Side-chain swaps in a nanobody against a RidA family protein

The target was a RidA family protein from Pseudomonadota: MRKQTVEIGKENAVYGTSSRAFEKYGYSPAVKANGLLFIAGTVGVRPDGAVPDSVEEQSELAFRRLSEILRLEGLTMADLVEVVSYHVDIGNNLKDFIPAKERYFENPFPTWTIIGVEALARPALKVEIRSIAVLRT

The starting nanobody, numbered sequentially along its chain, was: QVQLVESGGGLVQPGGSLRLSCAASGFTFSKYHMIWVRQAPGKGPEWIAYIFNSIALYRDDSTKGRFTISRDNAKNTLYLQMTSLKPEDTALYYCARFKFVRNWIEYRGPGTQVTVSS

This is the structural model for those sequences.
């Protein structure tokens, strides 16, 4: 099998109402291929669909969603090999992201690209995290 | 040294309420994810909810809507408000410091007993 999609159930506590977005907008939460897990960008949305004002809170929620995808595949944050984070207004907001990142990672670290962007898909979003993990055999 | 001490357990009738507290010391409380776990006699540990600042997540159906996790970072205290208690909620309840890196409990308290019986 060259490609397998990951599904998030409608009753998933971390995703809440967002679990329906994948079918609605036509993308997968993650895809397995060639021993890797390709994880769609995760964002700072509460289970009820609200976007908090705080960058620290959005960052925590985005990492929590990432951790949940990994958990569903029997993985942890320690299995990540590459992370790219996208930041609206990076000059003002990066400082509020860093404490959340530090809570979710330890040695050995994945590769990491940190980049500023003009906007994300919803105007209130200030952080998005795209990543790749290695699957366990 | 890290210390977690639970309180607020006890004997309560079905339908009753309890508020559990967990006093934390020996670390910067606000920097860590905290979790409530329970263990009934003859069963394995069951996580209930975890929290960082105002962001809470609950285990699904068995406690959903009946239990509320909260924390007061200024008082270094974690709470679990329990309502509509059932005999099935009888267990040792403990708080713990949790790490998502490998999904494990770093430190836990000795627990507080909750007994729901008529």
């Amino acid at each position: 099998m060259r490609k397998q999609t990951v599904e998030i159930g409608k009753e998933n506590a971390v995703y809440g109402t967002s679990s329906r977005a994948f079918e609605k907008y036509g993308y997968s939460p993650a895809v397995k291929a060639n021993g890797l897990l390709f994880i769609a960008g995760t964002v700072g949305v509460r289970p009820d669909g609200a976007v908090p004002d705080s960058v620290e809170e959005q960052s925590e929620l985005a990492f929590r969603r990432l951790s949940e995808i990994l958990r569903l595949e029997g993985l942890t944050m320690a299995d990540l090999v590459e992370v790219v984070s996208y930041h609206v207004d990076i000059g003002n907001n990066l400082k509020d992201f860093i404490p959340a990142k530090e809570r979710y990672f330890e040695n050995p670290f994945p590769t990491w690209t940190i980049i500023g962007v003009e906007a994300l898909a919803r105007p209130a979003l200030k952080v998005e995290i795209r990543s790749i993990a290695v699957l366990r055999t | 040294q890290v210390q977690l001490v639970e309180s607020g357990g006890g004997l309560v009738q079905p339908g009753g309420s309890l508020r559990l507290s967990c006093a934390a010391s020996g670390f910067t409380f606000s920097k860590y994810h905290m979790i409530w776990v329970r263990q009934a006699p003859g069963k394995g540990p069951e996580w209930i909810a975890y929290i960082f600042n105002s962001i809470a997540l609950y285990r699904d159906d068995s406690t959903k809507g009946r239990f509320t996790i909260s924390r007061d970072n200024a008082k270094n205290t974690l709470y679990l408000q329990m309502t509509s208690l059932k005999p099935e909620d009888t267990a040792l309840y403990y708080c713990a410091r949790f790490k998502f890196v490998r999904n494990w409990i770093e430190y836990r308290g000795p627990g507080t007993q909750v007994t729901v019986s008529s």

All structures and effects on binding were computed, not measured, and reflect how a structure prediction model judged the interface.

The first step, R102F in the binder's CDR3, was predicted to impair binding relative to the starting design, which served as the reference. The arginine had rested against target A78 and formed a salt bridge with target E106. Phenylalanine cannot pair with that carboxylate, which may be why the variant was not docked with confidence.

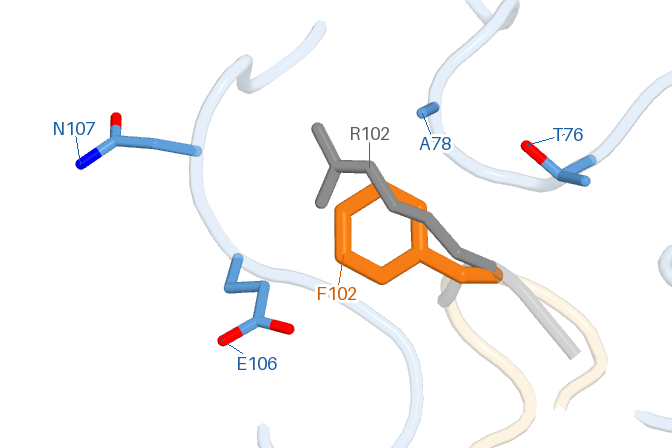
R102F beside target T76, A78, E106 and N107, with the old side chain in gray, the new one in orange and target residues in blue. These views use one predicted model apiece and draw its polar contacts as dashes; the description keeps to bonds found in a majority of the models.

V101I, next door, was predicted to be harmless but no help, so valine stayed. Both residues hydrogen-bonded through their backbone to target T76 and A78. Isoleucine added a backbone bond to target M77 and packed against M77 and A78 instead of Y104. Binder F100 gained contact with target S67, but binder R102 lost its salt bridge, so gains and losses may have cancelled.

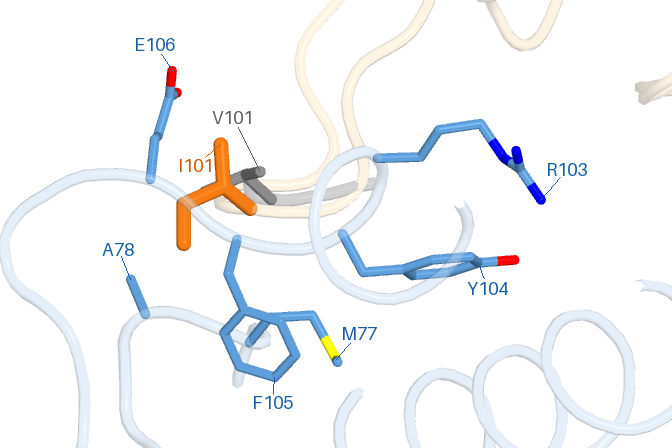
V101I with target M77, A78 and R103 through E106.

F100S left the nanobody far less likely to bind, by the model. This CDR3 phenylalanine had lain against R64 and Y104, both in target helices. Serine is probably too small and polar to cover that surface, and no reliable complex emerged.

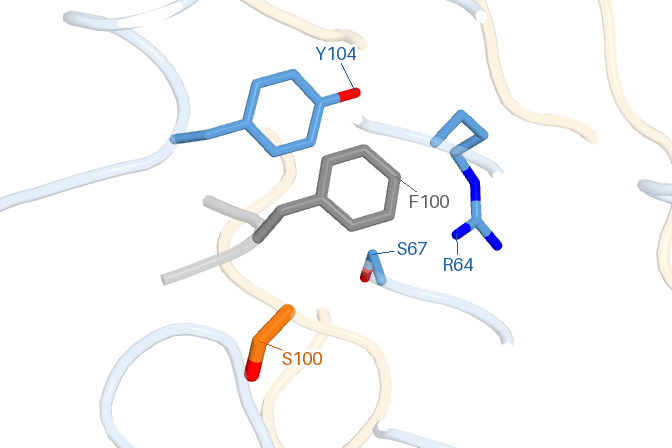
F100S, overlaid on the reference pose, with target R64, S67 and Y104.

In CDR1, H33E was predicted to be very harmful. The histidine had hydrogen-bonded to target E60 and Y104 while packing against both and against target R103. Glutamate would put a negative charge beside E60, a plausible reason that the variant's placement became uncertain.

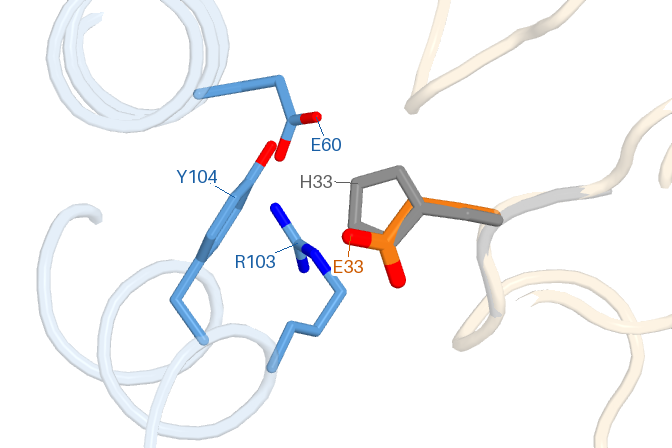
H33E, overlaid on the reference pose, with target E60, R103 and Y104.

The CDR2 swap F52H was predicted to impair binding severely. The phenyl ring had leaned on target E60 and R103, and the model found no convincing fit without it. Histidine is also a flat ring, so the site appeared to need phenylalanine's greater size or hydrophobicity.

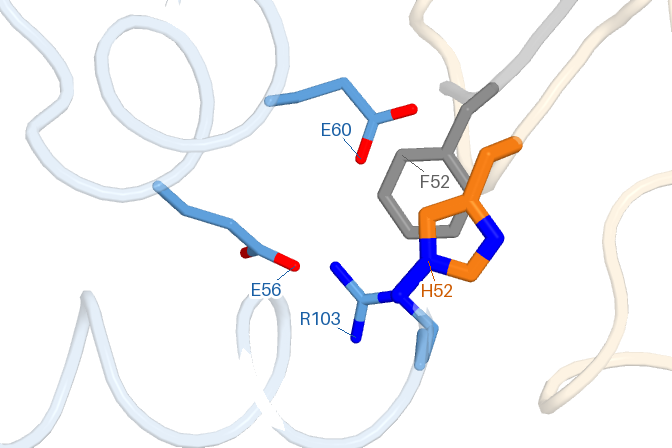
F52H near target E56, E60 and R103.

With L57Y, also in CDR2, the design was less likely to bind, by the model. Leucine had touched A13 and V14 in a target loop. The bulkier tyrosine may not have fitted there, although its predicted complex was too uncertain to show this.

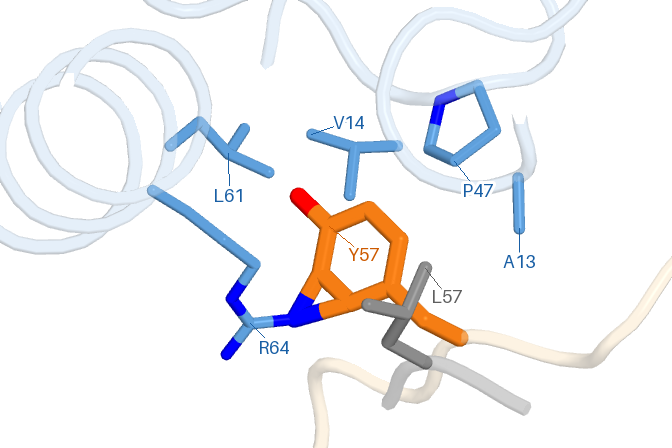
L57Y among target A13, V14, P47, L61 and R64.

F100L was predicted to be highly harmful. Although leucine kept the position hydrophobic, it gave no dependable binding mode. Together with the serine result, this suggested that target R64 and Y104 favored a broad aromatic face, which can lie against both arginine and tyrosine.

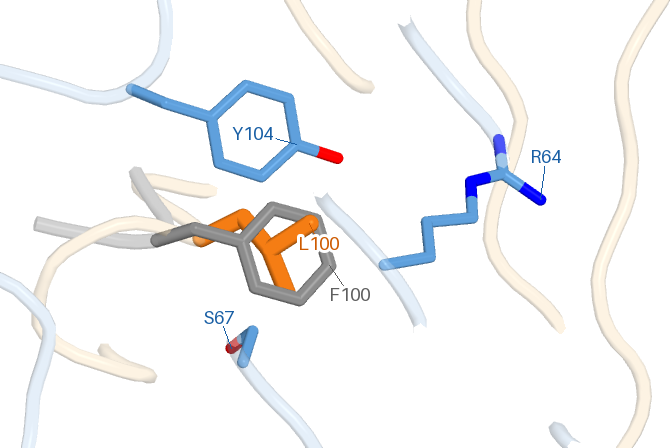
F100L with target R64, S67 and Y104.

Y50Q, in CDR2, was predicted to improve binding greatly, and the variant became the reference. Like tyrosine, glutamine hydrogen-bonded to target R64 and packed against it, while binder N103 gained contact with target T76. A slimmer, more flexible partner for R64 may have let the nanobody settle better, but the contacts alone did not explain so large a gain.

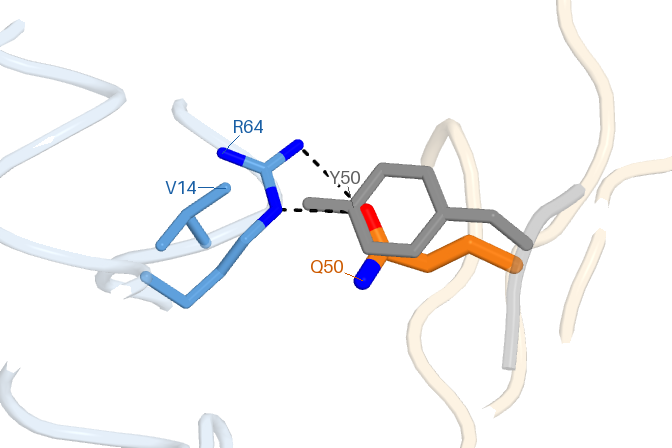
Y50Q beside target V14 and R64.

Repeated on the Y50Q reference, F100S was again predicted to impair binding sharply. The model could not place the variant reliably, suggesting that glutamine at binder position 50 had not reduced the need for a ring against target R64 and Y104.

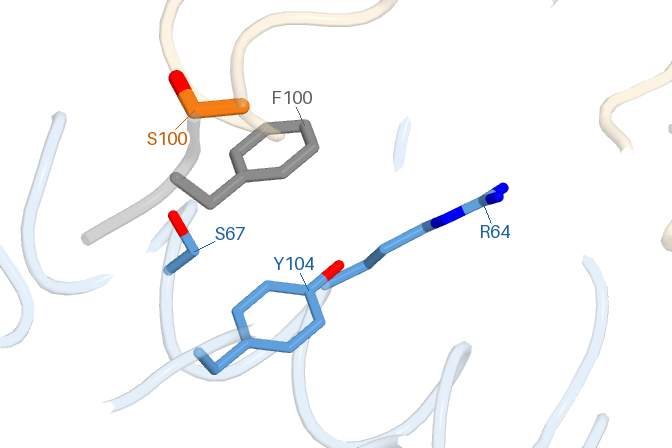
F100S in the Y50Q background, with target R64, S67 and Y104.

By the model, I55F made binding much less likely. This CDR2 isoleucine had nestled against E57, E60 and L61 on a target helix. Phenylalanine is hydrophobic too, so the loss of a well-defined complex pointed to a problem of size or shape.

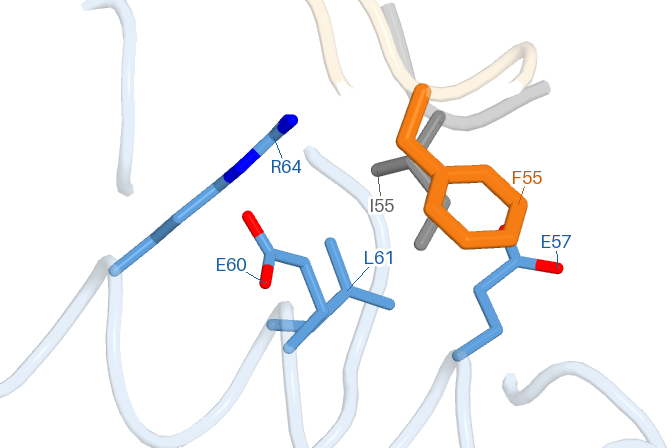
I55F against target E57, E60, L61 and R64.

L57D was predicted to be helpful and was carried forward, making Y50Q+L57D the reference. In the Y50Q design, the leucine had lain against target P47 and R64. Aspartate instead touched target V14 and formed a salt bridge with R64, while binder Q50 lost its hydrogen bond to that arginine. The charge pair presumably outweighed the lost bond.

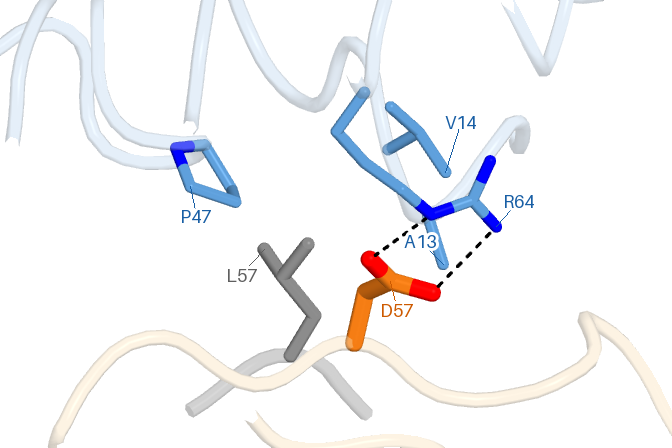
L57D among target A13, V14, P47 and R64.

The next step, H33V, was predicted to do substantial harm. Valine's side chain cannot make histidine's hydrogen bonds to target E60 and Y104, and the docking became unreliable. Because valine is uncharged, repulsion alone could not account for the results at this position, and the histidine's own bonds and shape probably mattered.

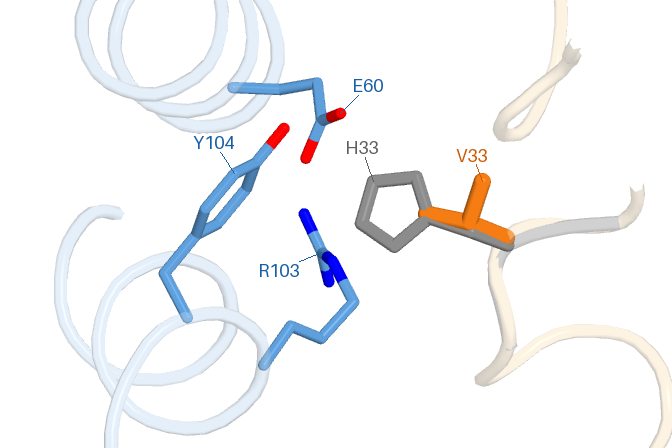
H33V, overlaid on the reference pose, with target E60, R103 and Y104.

K31Q, in CDR1, left the design about as likely to bind, by the model, and was not kept. Lysine and glutamine each only grazed target R103, consistent with a position at the edge of the interface. A salt bridge appeared between binder K64 and target E11, without evident benefit.

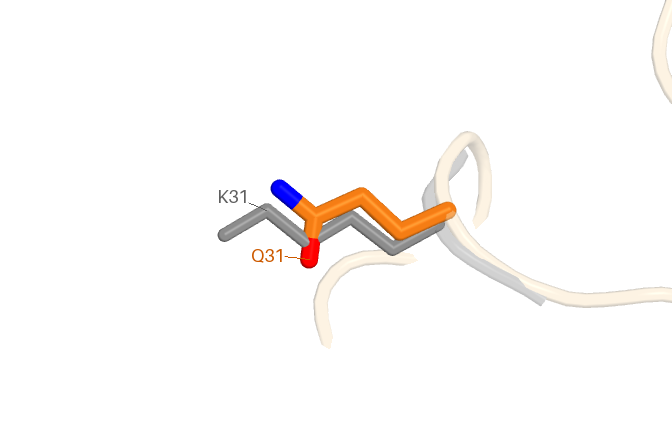
K31Q, with no target residue near enough to be drawn.

On the Y50Q+L57D reference, H33E was once more predicted to be strongly harmful. No trustworthy complex was obtained, so the salt bridge from binder D57 apparently could not make up for disturbing the contacts with target E60, R103 and Y104.

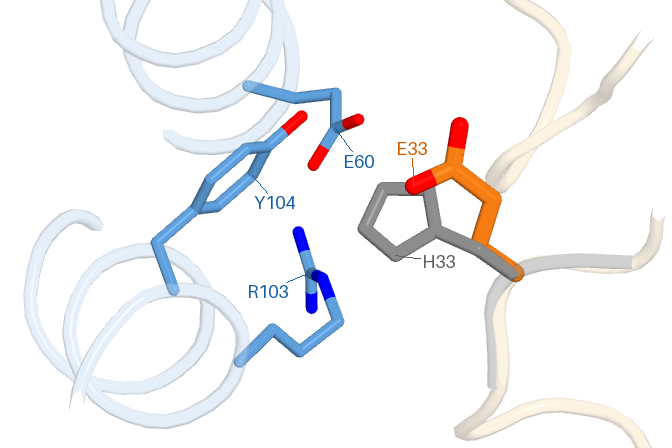
H33E, overlaid on the Y50Q+L57D pose, with target E60, R103 and Y104.

The CDR2 charge reversal R59D was predicted to impair binding heavily. The arginine had packed against target R71 despite their like charges, so aspartate might have been expected to help, yet the variant had no secure placement. Simple electrostatics did not explain this, and the long side chain's reach and packing may have counted for more.

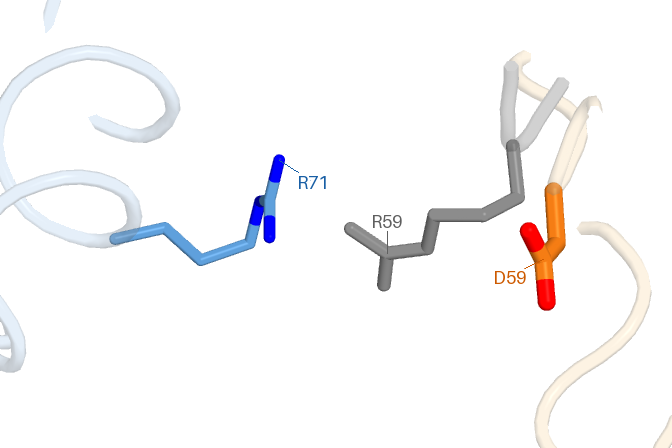
R59D beside target R71.

I55R made the nanobody far less likely to bind, by the model. Isoleucine's contacts had included the acidic target residues E57 and E60, but offering them a positive charge produced no credible complex. As with phenylalanine, the likely difficulty was a large side chain where a compact nonpolar one had fitted beside target L61.

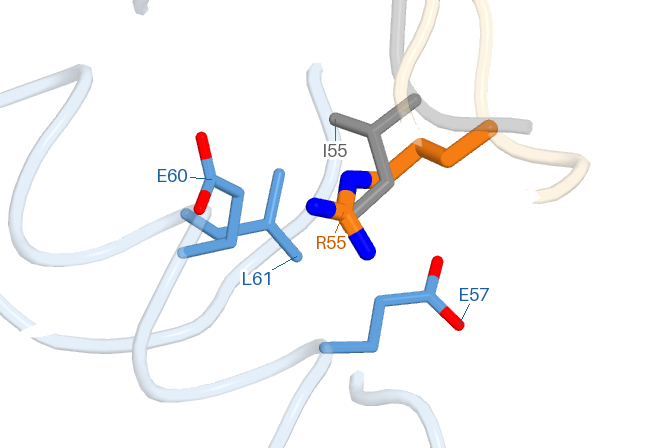
I55R against target E57, E60 and L61.

N53S was predicted to improve binding and joined the reference. Neither asparagine nor serine made a consistent contact with the target, so the contacts did not explain the gain. An indirect effect on the shape of CDR2 was one possibility.

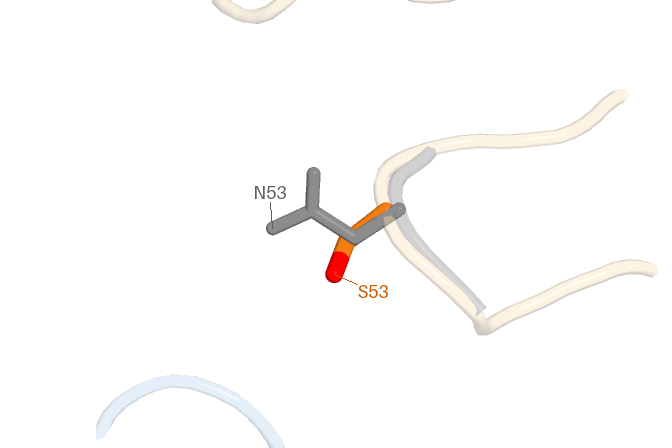
N53S, with no target residue close enough to be shown.

The best design overall was Y50Q+L57D+N53S. By the model, it was far more likely to bind than the start, and its interface was predicted with confidence. Its sequence was: QVQLVESGGGLVQPGGSLRLSCAASGFTFSKYHMIWVRQAPGKGPEWIAQIFSSIADYRDDSTKGRFTISRDNAKNTLYLQMTSLKPEDTALYYCARFKFVRNWIEYRGPGTQVTVSS

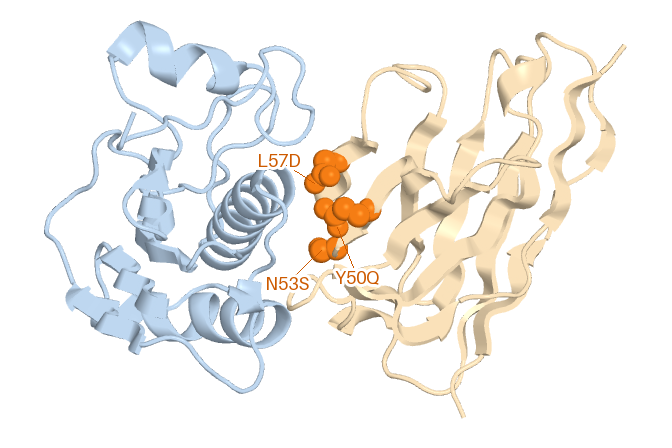
The whole final complex, with the target in pale blue, the binder in pale orange and the side chains changed by Y50Q+L57D+N53S as orange spheres.

Taken together, the predictions favored a binder that covered target E60, R64, R103 and Y104 with closely fitting side chains. On the binder, these were a hydrogen-bonding histidine at 33, phenyl rings at 52 and 100, and a compact, branched hydrophobic residue at 55. Near target R64, the model preferred a salt-bridging aspartate at binder position 57 and glutamine over tyrosine at 50, although Q50 was not among the final contacts. Away from the contact surface, it preferred serine at binder position 53.

The predictions also favored keeping binder R59 against target R71 and binder R102 paired with target E106. Binder position 101 held the target's T76 to A78 segment through backbone hydrogen bonds and accepted valine or isoleucine, while position 31 tolerated glutamine. The binder swaps to avoid, by the model, were replacing the rings at 33 or 100 with non-aromatic residues, making the ring at 52 polar, adding bulk at 55 or 57, and giving up either arginine, even where charge alone seemed to argue for it.